Scientist: What is the target, and where does the binder sit?

Colleague: It is a carboxymuconolactone decarboxylase family protein from Bacteroidota. A nanobody covers an almost entirely helical site of mixed hydrophobic and polar residues. All structures and binding effects here are computed, not measured.

Scientist: I number each chain sequentially, without an antibody scheme.

Target: MNNNSLQTFVDEAPEVQKAYAEFIKSLIADKGLDNKTKQLIYIGMKMIADDERAVKMHVLMAKNTGATRDEVKTTVLLGLSVIGMKAVSKYLPLVLESFDEN

Starting nanobody: QVQLQESGGGLVQAGGSLRLSCAASGRTSSIVIMGWFRQAPGKEREFVTAILWNGEVLNYADSVKGRFTISRDNAKNTAYLQMNSLKPEDTAVYYCAGSFLYEGGYEEDYVYWGQGTQVTVSS

Predicted complex (target, then binder):
Amino acid sequence: MNNNSLQTFVDEAPEVQKAYAEFIKSLIADKGLDNKTKQLIYIGMKMIADDERAVKMHVLMAKNTGATRDEVKTTVLLGLSVIGMKAVSKYLPLVLESFDEN
Amino acid sequence: QVQLQESGGGLVQAGGSLRLSCAASGRTSSIVIMGWFRQAPGKEREFVTAILWNGEVLNYADSVKGRFTISRDNAKNTAYLQMNSLKPEDTAVYYCAGSFLYEGGYEEDYVYWGQGTQVTVSS
């Protein structure tokens, strides 16, 4: 039905794909940080990787785990020292809009 | 291979409730996210909601927020969609979907798909 660009990964490397999913589950299950903190860190990492869709999703997940608007804002502002003005020109409005719409 | 099977669809009057189930079988360890999409006649398939394997909800579409609840039973590899206060606008084919990605708000994020179950809400 739906053409998914990730289907090639599943079809051509099923054991690697399975290991990848289990790895992701292990990261989610790790208790070194609470879920809110993990989501805020993911917002930062995905912003640096310039992955808009992932940033938007992690903002919503952070909000669902109790992150405040200020916590999400500060997470993005930390990107100023890493990727420069893109953190505020692209990501700050994107992140705050995503937070406010939900 | 992962197989997803929806059940629980049907005809209901406006204001009523339905509970959809999505049972996963096969290599279910490869599923990180399970979710629901829906496609009304003549419209694009749209995201409804999704849940991580650990029970954390990713999001609800604005049109269903407060009325629909997603939940999961990991022992049964099954996700549920409780649909309350149904409206004629909720009429659609509901698709269960799954992914190995940590993020999933768009159709292209999902790699496993069920065949769909019809939900019809009469006024």

What does Val57→Tyr + Tyr110→Gln do?

Colleague: Predicted binding is reduced. CDR2 position 57 loses its backbone hydrogen bond to target Asn64, while Gln110 in CDR3 only grazes the target. The nanobody shifts, and CDR1 loses backbone bonds to target Gln17 and Lys25. The start remains the running best.

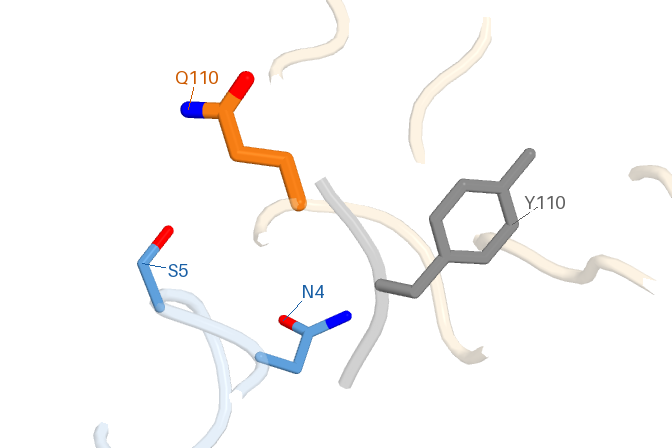
Tyr110→Gln near target Asn4 and Ser5, with the old side chain gray, the new one orange and target residues blue. These views use one predicted model apiece and draw its polar contacts as dashes; the text follows the consensus of the predictions, so the two can differ.

Scientist: And Glu108→Met?

Colleague: Predicted binding is essentially unchanged, so glutamate stays. Methionine still lies against target Arg53 but cannot form the salt bridge, suggesting that this CDR3 charge pair is dispensable.

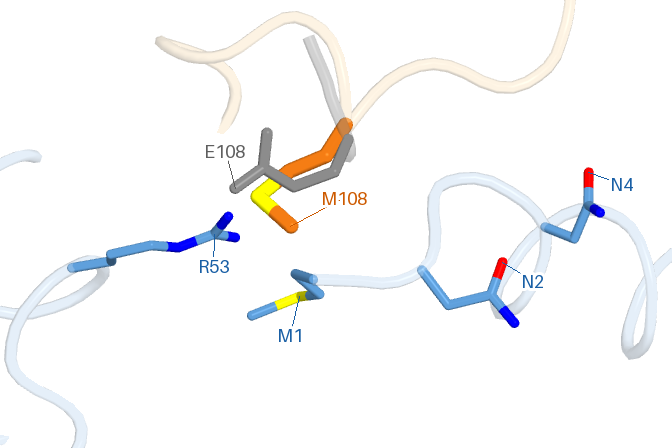
Glu108→Met near target Asn2, Asn4 and Arg53.

Scientist: What about Leu101→Tyr + Glu108→Asp?

Colleague: That is a predicted gain, and the new running best. Tyr101 keeps leucine's contact with target Leu6. The shorter Asp108 retains the salt bridge to target Arg53 and adds a backbone bond to target Asn4. Either mutation could be responsible.

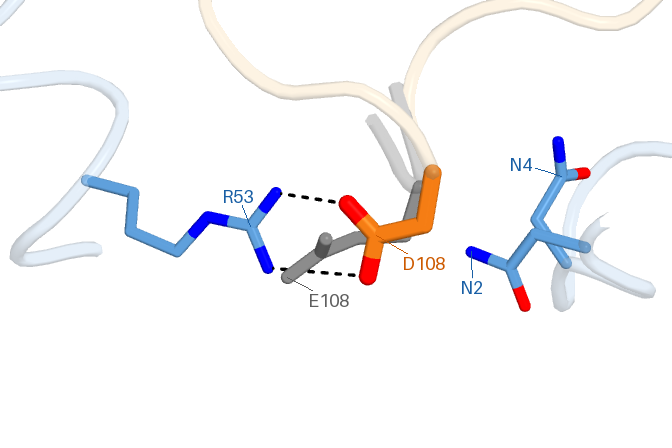
Glu108→Asp near target Asn2, Asn4 and Arg53.

Scientist: How does Asn59→Trp fare?

Colleague: It is predicted to bind better and is carried forward. In CDR2, asparagine touches only target Leu60, whereas tryptophan also reaches Met57 and Met61. Its broad ring probably buries more of this hydrophobic patch.

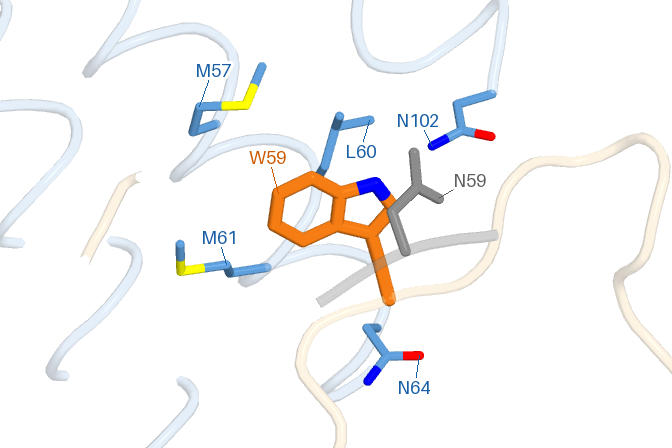
Asn59→Trp beside target Met57, Leu60 and Met61.

Scientist: And Ser30→Gly + Trp53→Tyr + Tyr102→Trp?

Colleague: Predicted binding is improved, making this the running best. Gly30 keeps the backbone bond to target Gln17. Tyr53 preserves contact with target Lys25 and Ile28 and adds a hydrogen bond to that lysine's backbone. Trp102 gives up target Gln39, His58 and Met61 for Ile24, Leu27 and Lys38. Binder Glu103 loses its salt bridge to target Lys46. No mutation can be credited alone.

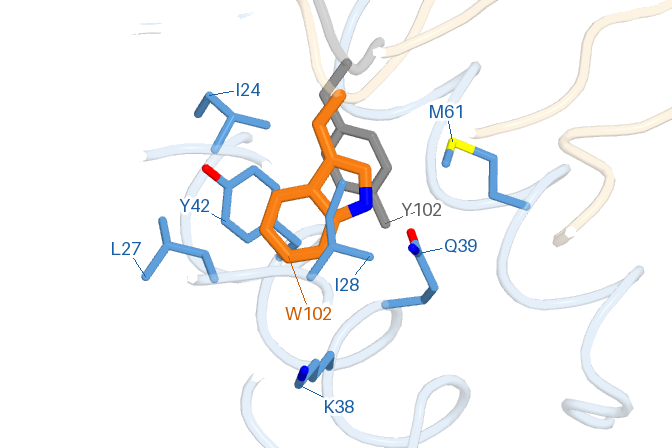
Tyr102→Trp among target Ile24, Leu27, Ile28, Lys38 and Tyr42.

Scientist: What happens with Val57→Ala + Phe100→Tyr + Val111→Phe?

Colleague: There is a large predicted loss. Ala57 keeps its backbone bond, but Tyr100 loses target Leu6, and Phe111 loses target Leu6 and Gln7. Binder Tyr112 no longer bonds to target Gln17. The added hydroxyl and bulk may disturb the fit of CDR3.

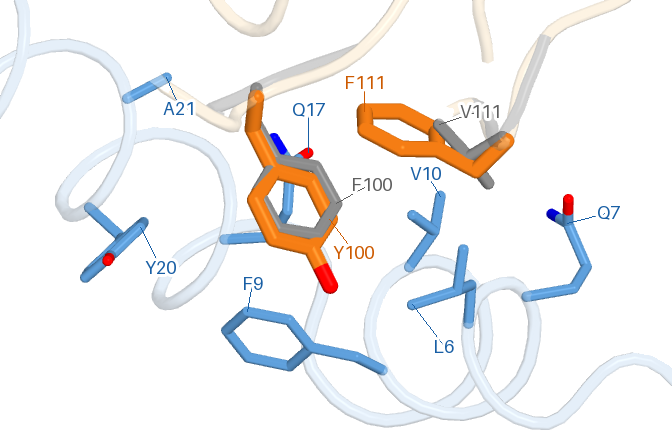
Phe100→Tyr + Val111→Phe near target Leu6, Val10 and Gln17.

Scientist: And Phe100→Val?

Colleague: It is predicted to diminish binding. Valine still touches target Val10 and Gln17 but misses Leu6, Phe9 and Tyr20. The phenyl ring apparently fills a hydrophobic pocket that valine cannot span.

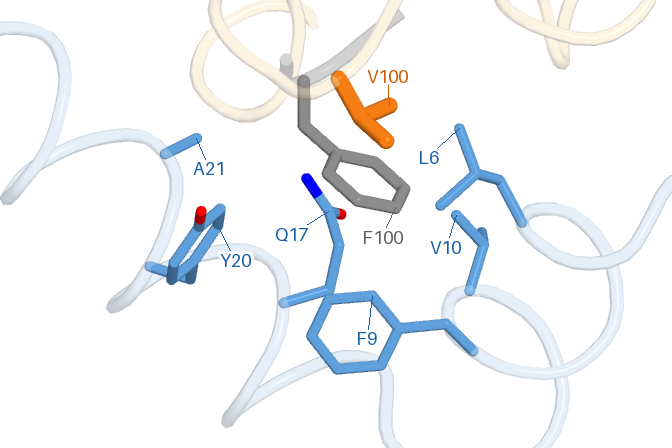
Phe100→Val among target Leu6, Phe9, Val10, Gln17 and Tyr20.

Scientist: What about Phe100→Val + Trp102→Tyr?

Colleague: This mutant is predicted to bind worse. Tyr102 recovers its hydrogen bond to target Gln39 and contacts with His58 and Met61, but these apparently cannot offset the pocket contacts that Val100 again loses.

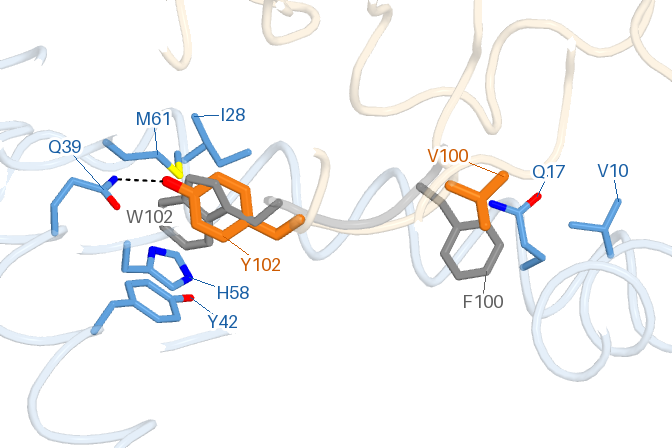
Phe100→Val + Trp102→Tyr with target Val10, Gln17, Gln39 and Tyr42.

Scientist: How about Gly30→Ser + Leu52→Ala + Asn54→Pro?

Colleague: Predicted binding is about the same, and the running best stands. Ser30 bonds to target Gln17 through its backbone, as glycine does. Ala52 only brushes target Ile28, where leucine rests against it, and position 54 stays peripheral. Binder Tyr53 also loses that isoleucine and its hydrogen bond. The contacts don't explain why this costs so little.

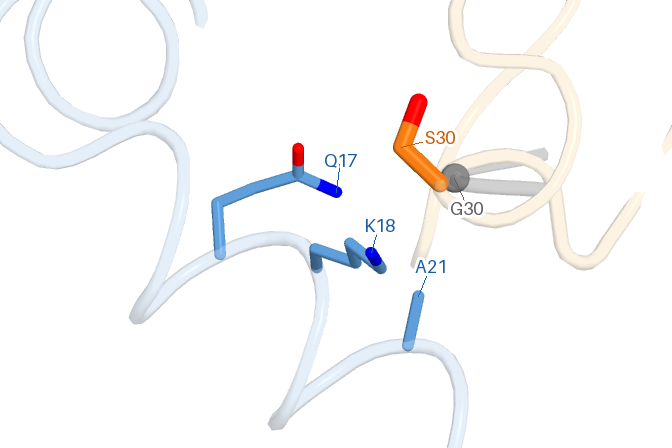
Gly30→Ser near target Gln17, Lys18 and Ala21.

Scientist: What does Val32→Phe do?

Colleague: Predicted binding is sharply reduced. The ring keeps valine's contacts with target Ala21, Ile24 and Lys25 and adds Ile28. However, its CDR1 neighbors Gly30 and Ile31 lose their backbone bonds to the target, so the extra bulk probably pushes the loop off the helix.

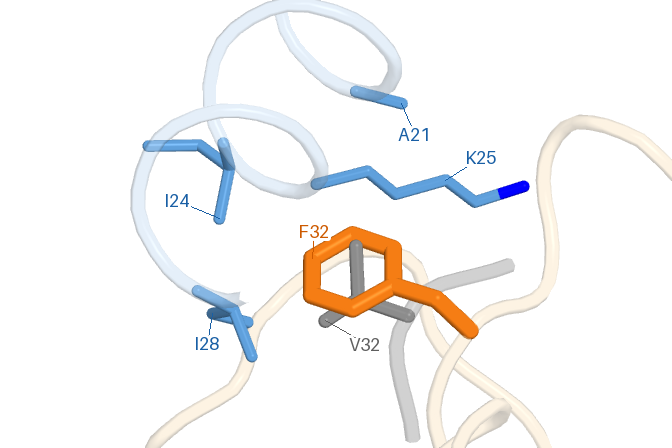
Val32→Phe against target Ala21, Ile24, Lys25 and Ile28.

Scientist: And Leu52→Phe + Trp102→Tyr?

Colleague: Predicted binding is roughly unchanged, so neither is kept. Phe52 adds contact with target Met61, while Tyr102 loses target Leu27 and Lys38. Binder Glu103 regains its salt bridge to target Lys46. These effects may cancel.

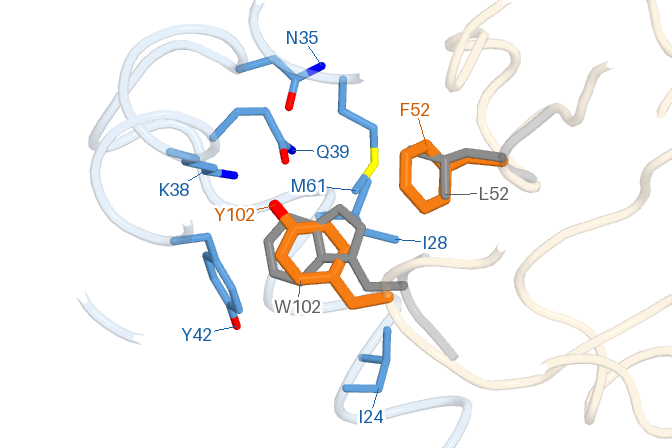
Leu52→Phe + Trp102→Tyr near target Ile24, Ile28, Tyr42 and Met61.

Scientist: What about Trp59→Asn?

Colleague: It is predicted to bind far worse. Asparagine keeps target Leu60 but uncovers Met57 and Met61. This reversal supports the idea that covering those methionines matters.

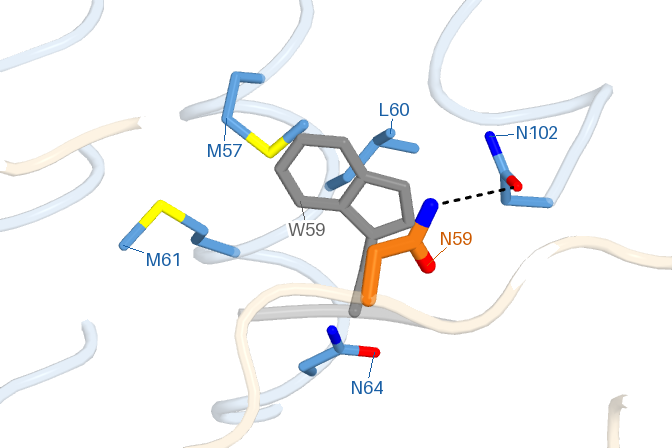
Trp59→Asn beside target Met57, Leu60 and Met61.

Scientist: How does Val57→Pro + Asp108→Ser + Val111→Phe fare?

Colleague: It gives a predicted loss. Pro57 keeps the backbone bond to target Asn64, and Phe111 here retains valine's contacts. Ser108 replaces the salt bridge to target Arg53 with a hydrogen bond. Since uncharged methionine is tolerated there in the starting design, lost charge is an uncertain explanation.

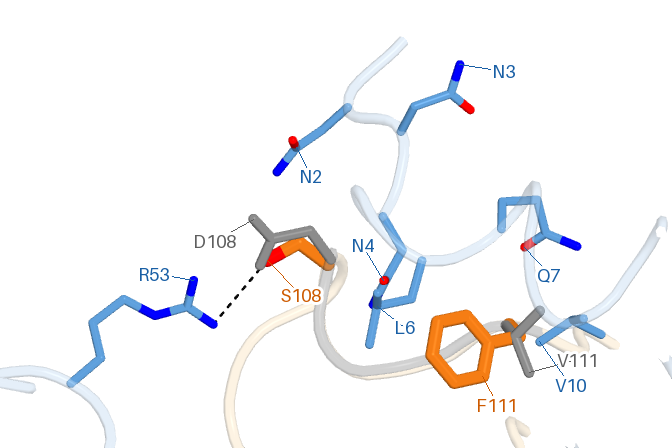
Asp108→Ser + Val111→Phe near target Asn4, Leu6, Val10 and Arg53.

Scientist: And Val32→Tyr + Tyr53→Arg?

Colleague: Predicted binding is greatly reduced. No reliable arrangement of the complex emerges, so the new contacts are unknown. Both original residues touch target Lys25, making crowding at 32 and charge repulsion at 53 plausible guesses.

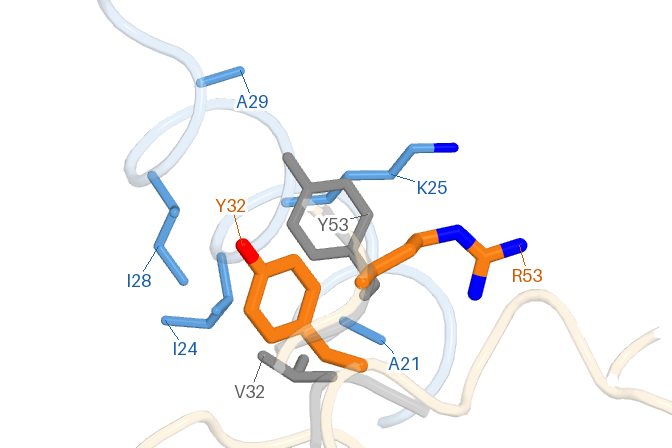
Val32→Tyr + Tyr53→Arg with target Ala21, Lys25 and Ile28.

Scientist: What happens with Tyr101→Phe + Trp102→Asp + Tyr106→Phe?

Colleague: Binding is predicted to stay about level, and the running best stands. Phe101 still meets target Leu6, and Phe106 target Arg53 and Met57, so the hydroxyls seem unnecessary. Asp102 keeps only target Ile24 and Ile28, suggesting that a large ring is optional here, though new CDR2 contacts may compensate.

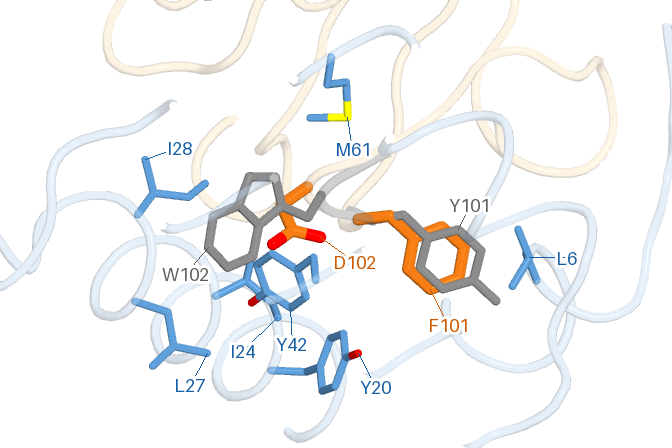
Tyr101→Phe + Trp102→Asp near target Leu6, Ile24 and Ile28.

Scientist: And Val32→Phe + Phe100→Val?

Colleague: The pair is predicted to diminish binding. Val100 loses target Phe9 and Tyr20. Phe32 keeps valine's contacts, but binder Ile31 and Tyr53 lose their hydrogen bonds to target Lys25. The loss is milder than with Val32→Phe alone, perhaps because shrinking residue 100 leaves the new ring some room.

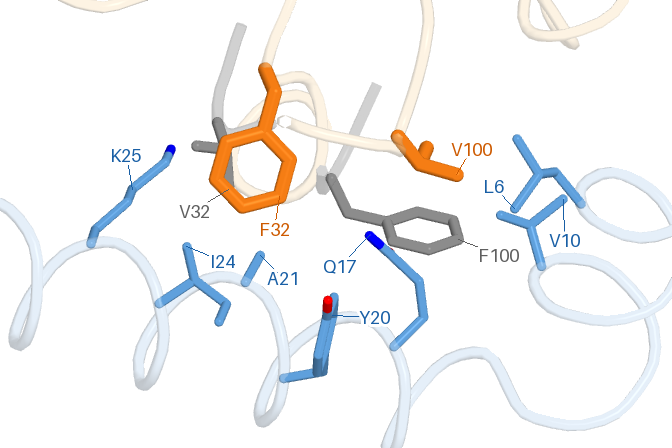
Val32→Phe + Phe100→Val near target Val10, Gln17, Ala21 and Lys25.

Scientist: Which design is best overall?

Colleague: The one carrying Ser30→Gly + Trp53→Tyr + Asn59→Trp + Leu101→Tyr + Tyr102→Trp + Glu108→Asp. It is predicted to bind far better than the start, with a confidently modelled interface.

Its sequence: QVQLQESGGGLVQAGGSLRLSCAASGRTSGIVIMGWFRQAPGKEREFVTAILYNGEVLWYADSVKGRFTISRDNAKNTAYLQMNSLKPEDTAVYYCAGSFYWEGGYEDDYVYWGQGTQVTVSS

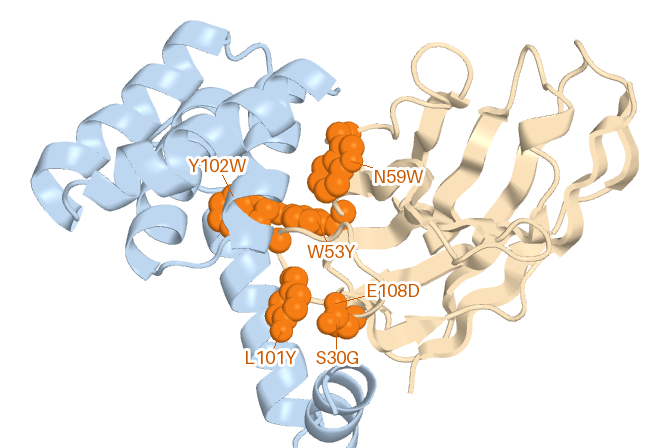
The whole final complex, with the target pale blue, the binder pale orange and side chains that differ from the start as orange spheres.

Scientist: So what does this target want from a binder?

Colleague: The predictions most clearly favor two aromatic anchors: Trp59 over target Met57, Leu60 and Met61, and Phe100 among target Leu6, Phe9, Val10 and Tyr20. They also favor a compact Val32, which appears to let the CDR1 backbone bond to target Gln17 and Lys25.

Binder Tyr53 beside target Lys25, an aromatic 101 against target Leu6 and Asp108 near target Arg53 are supported only in combination. Binder positions 30, 52 and 102 seem more forgiving.

The predictions argue against shrinking either anchor or putting a ring at 32. Replacing binder Val57 or Val111 also calls for caution: every such mutant is predicted to bind worse, though always alongside other mutations.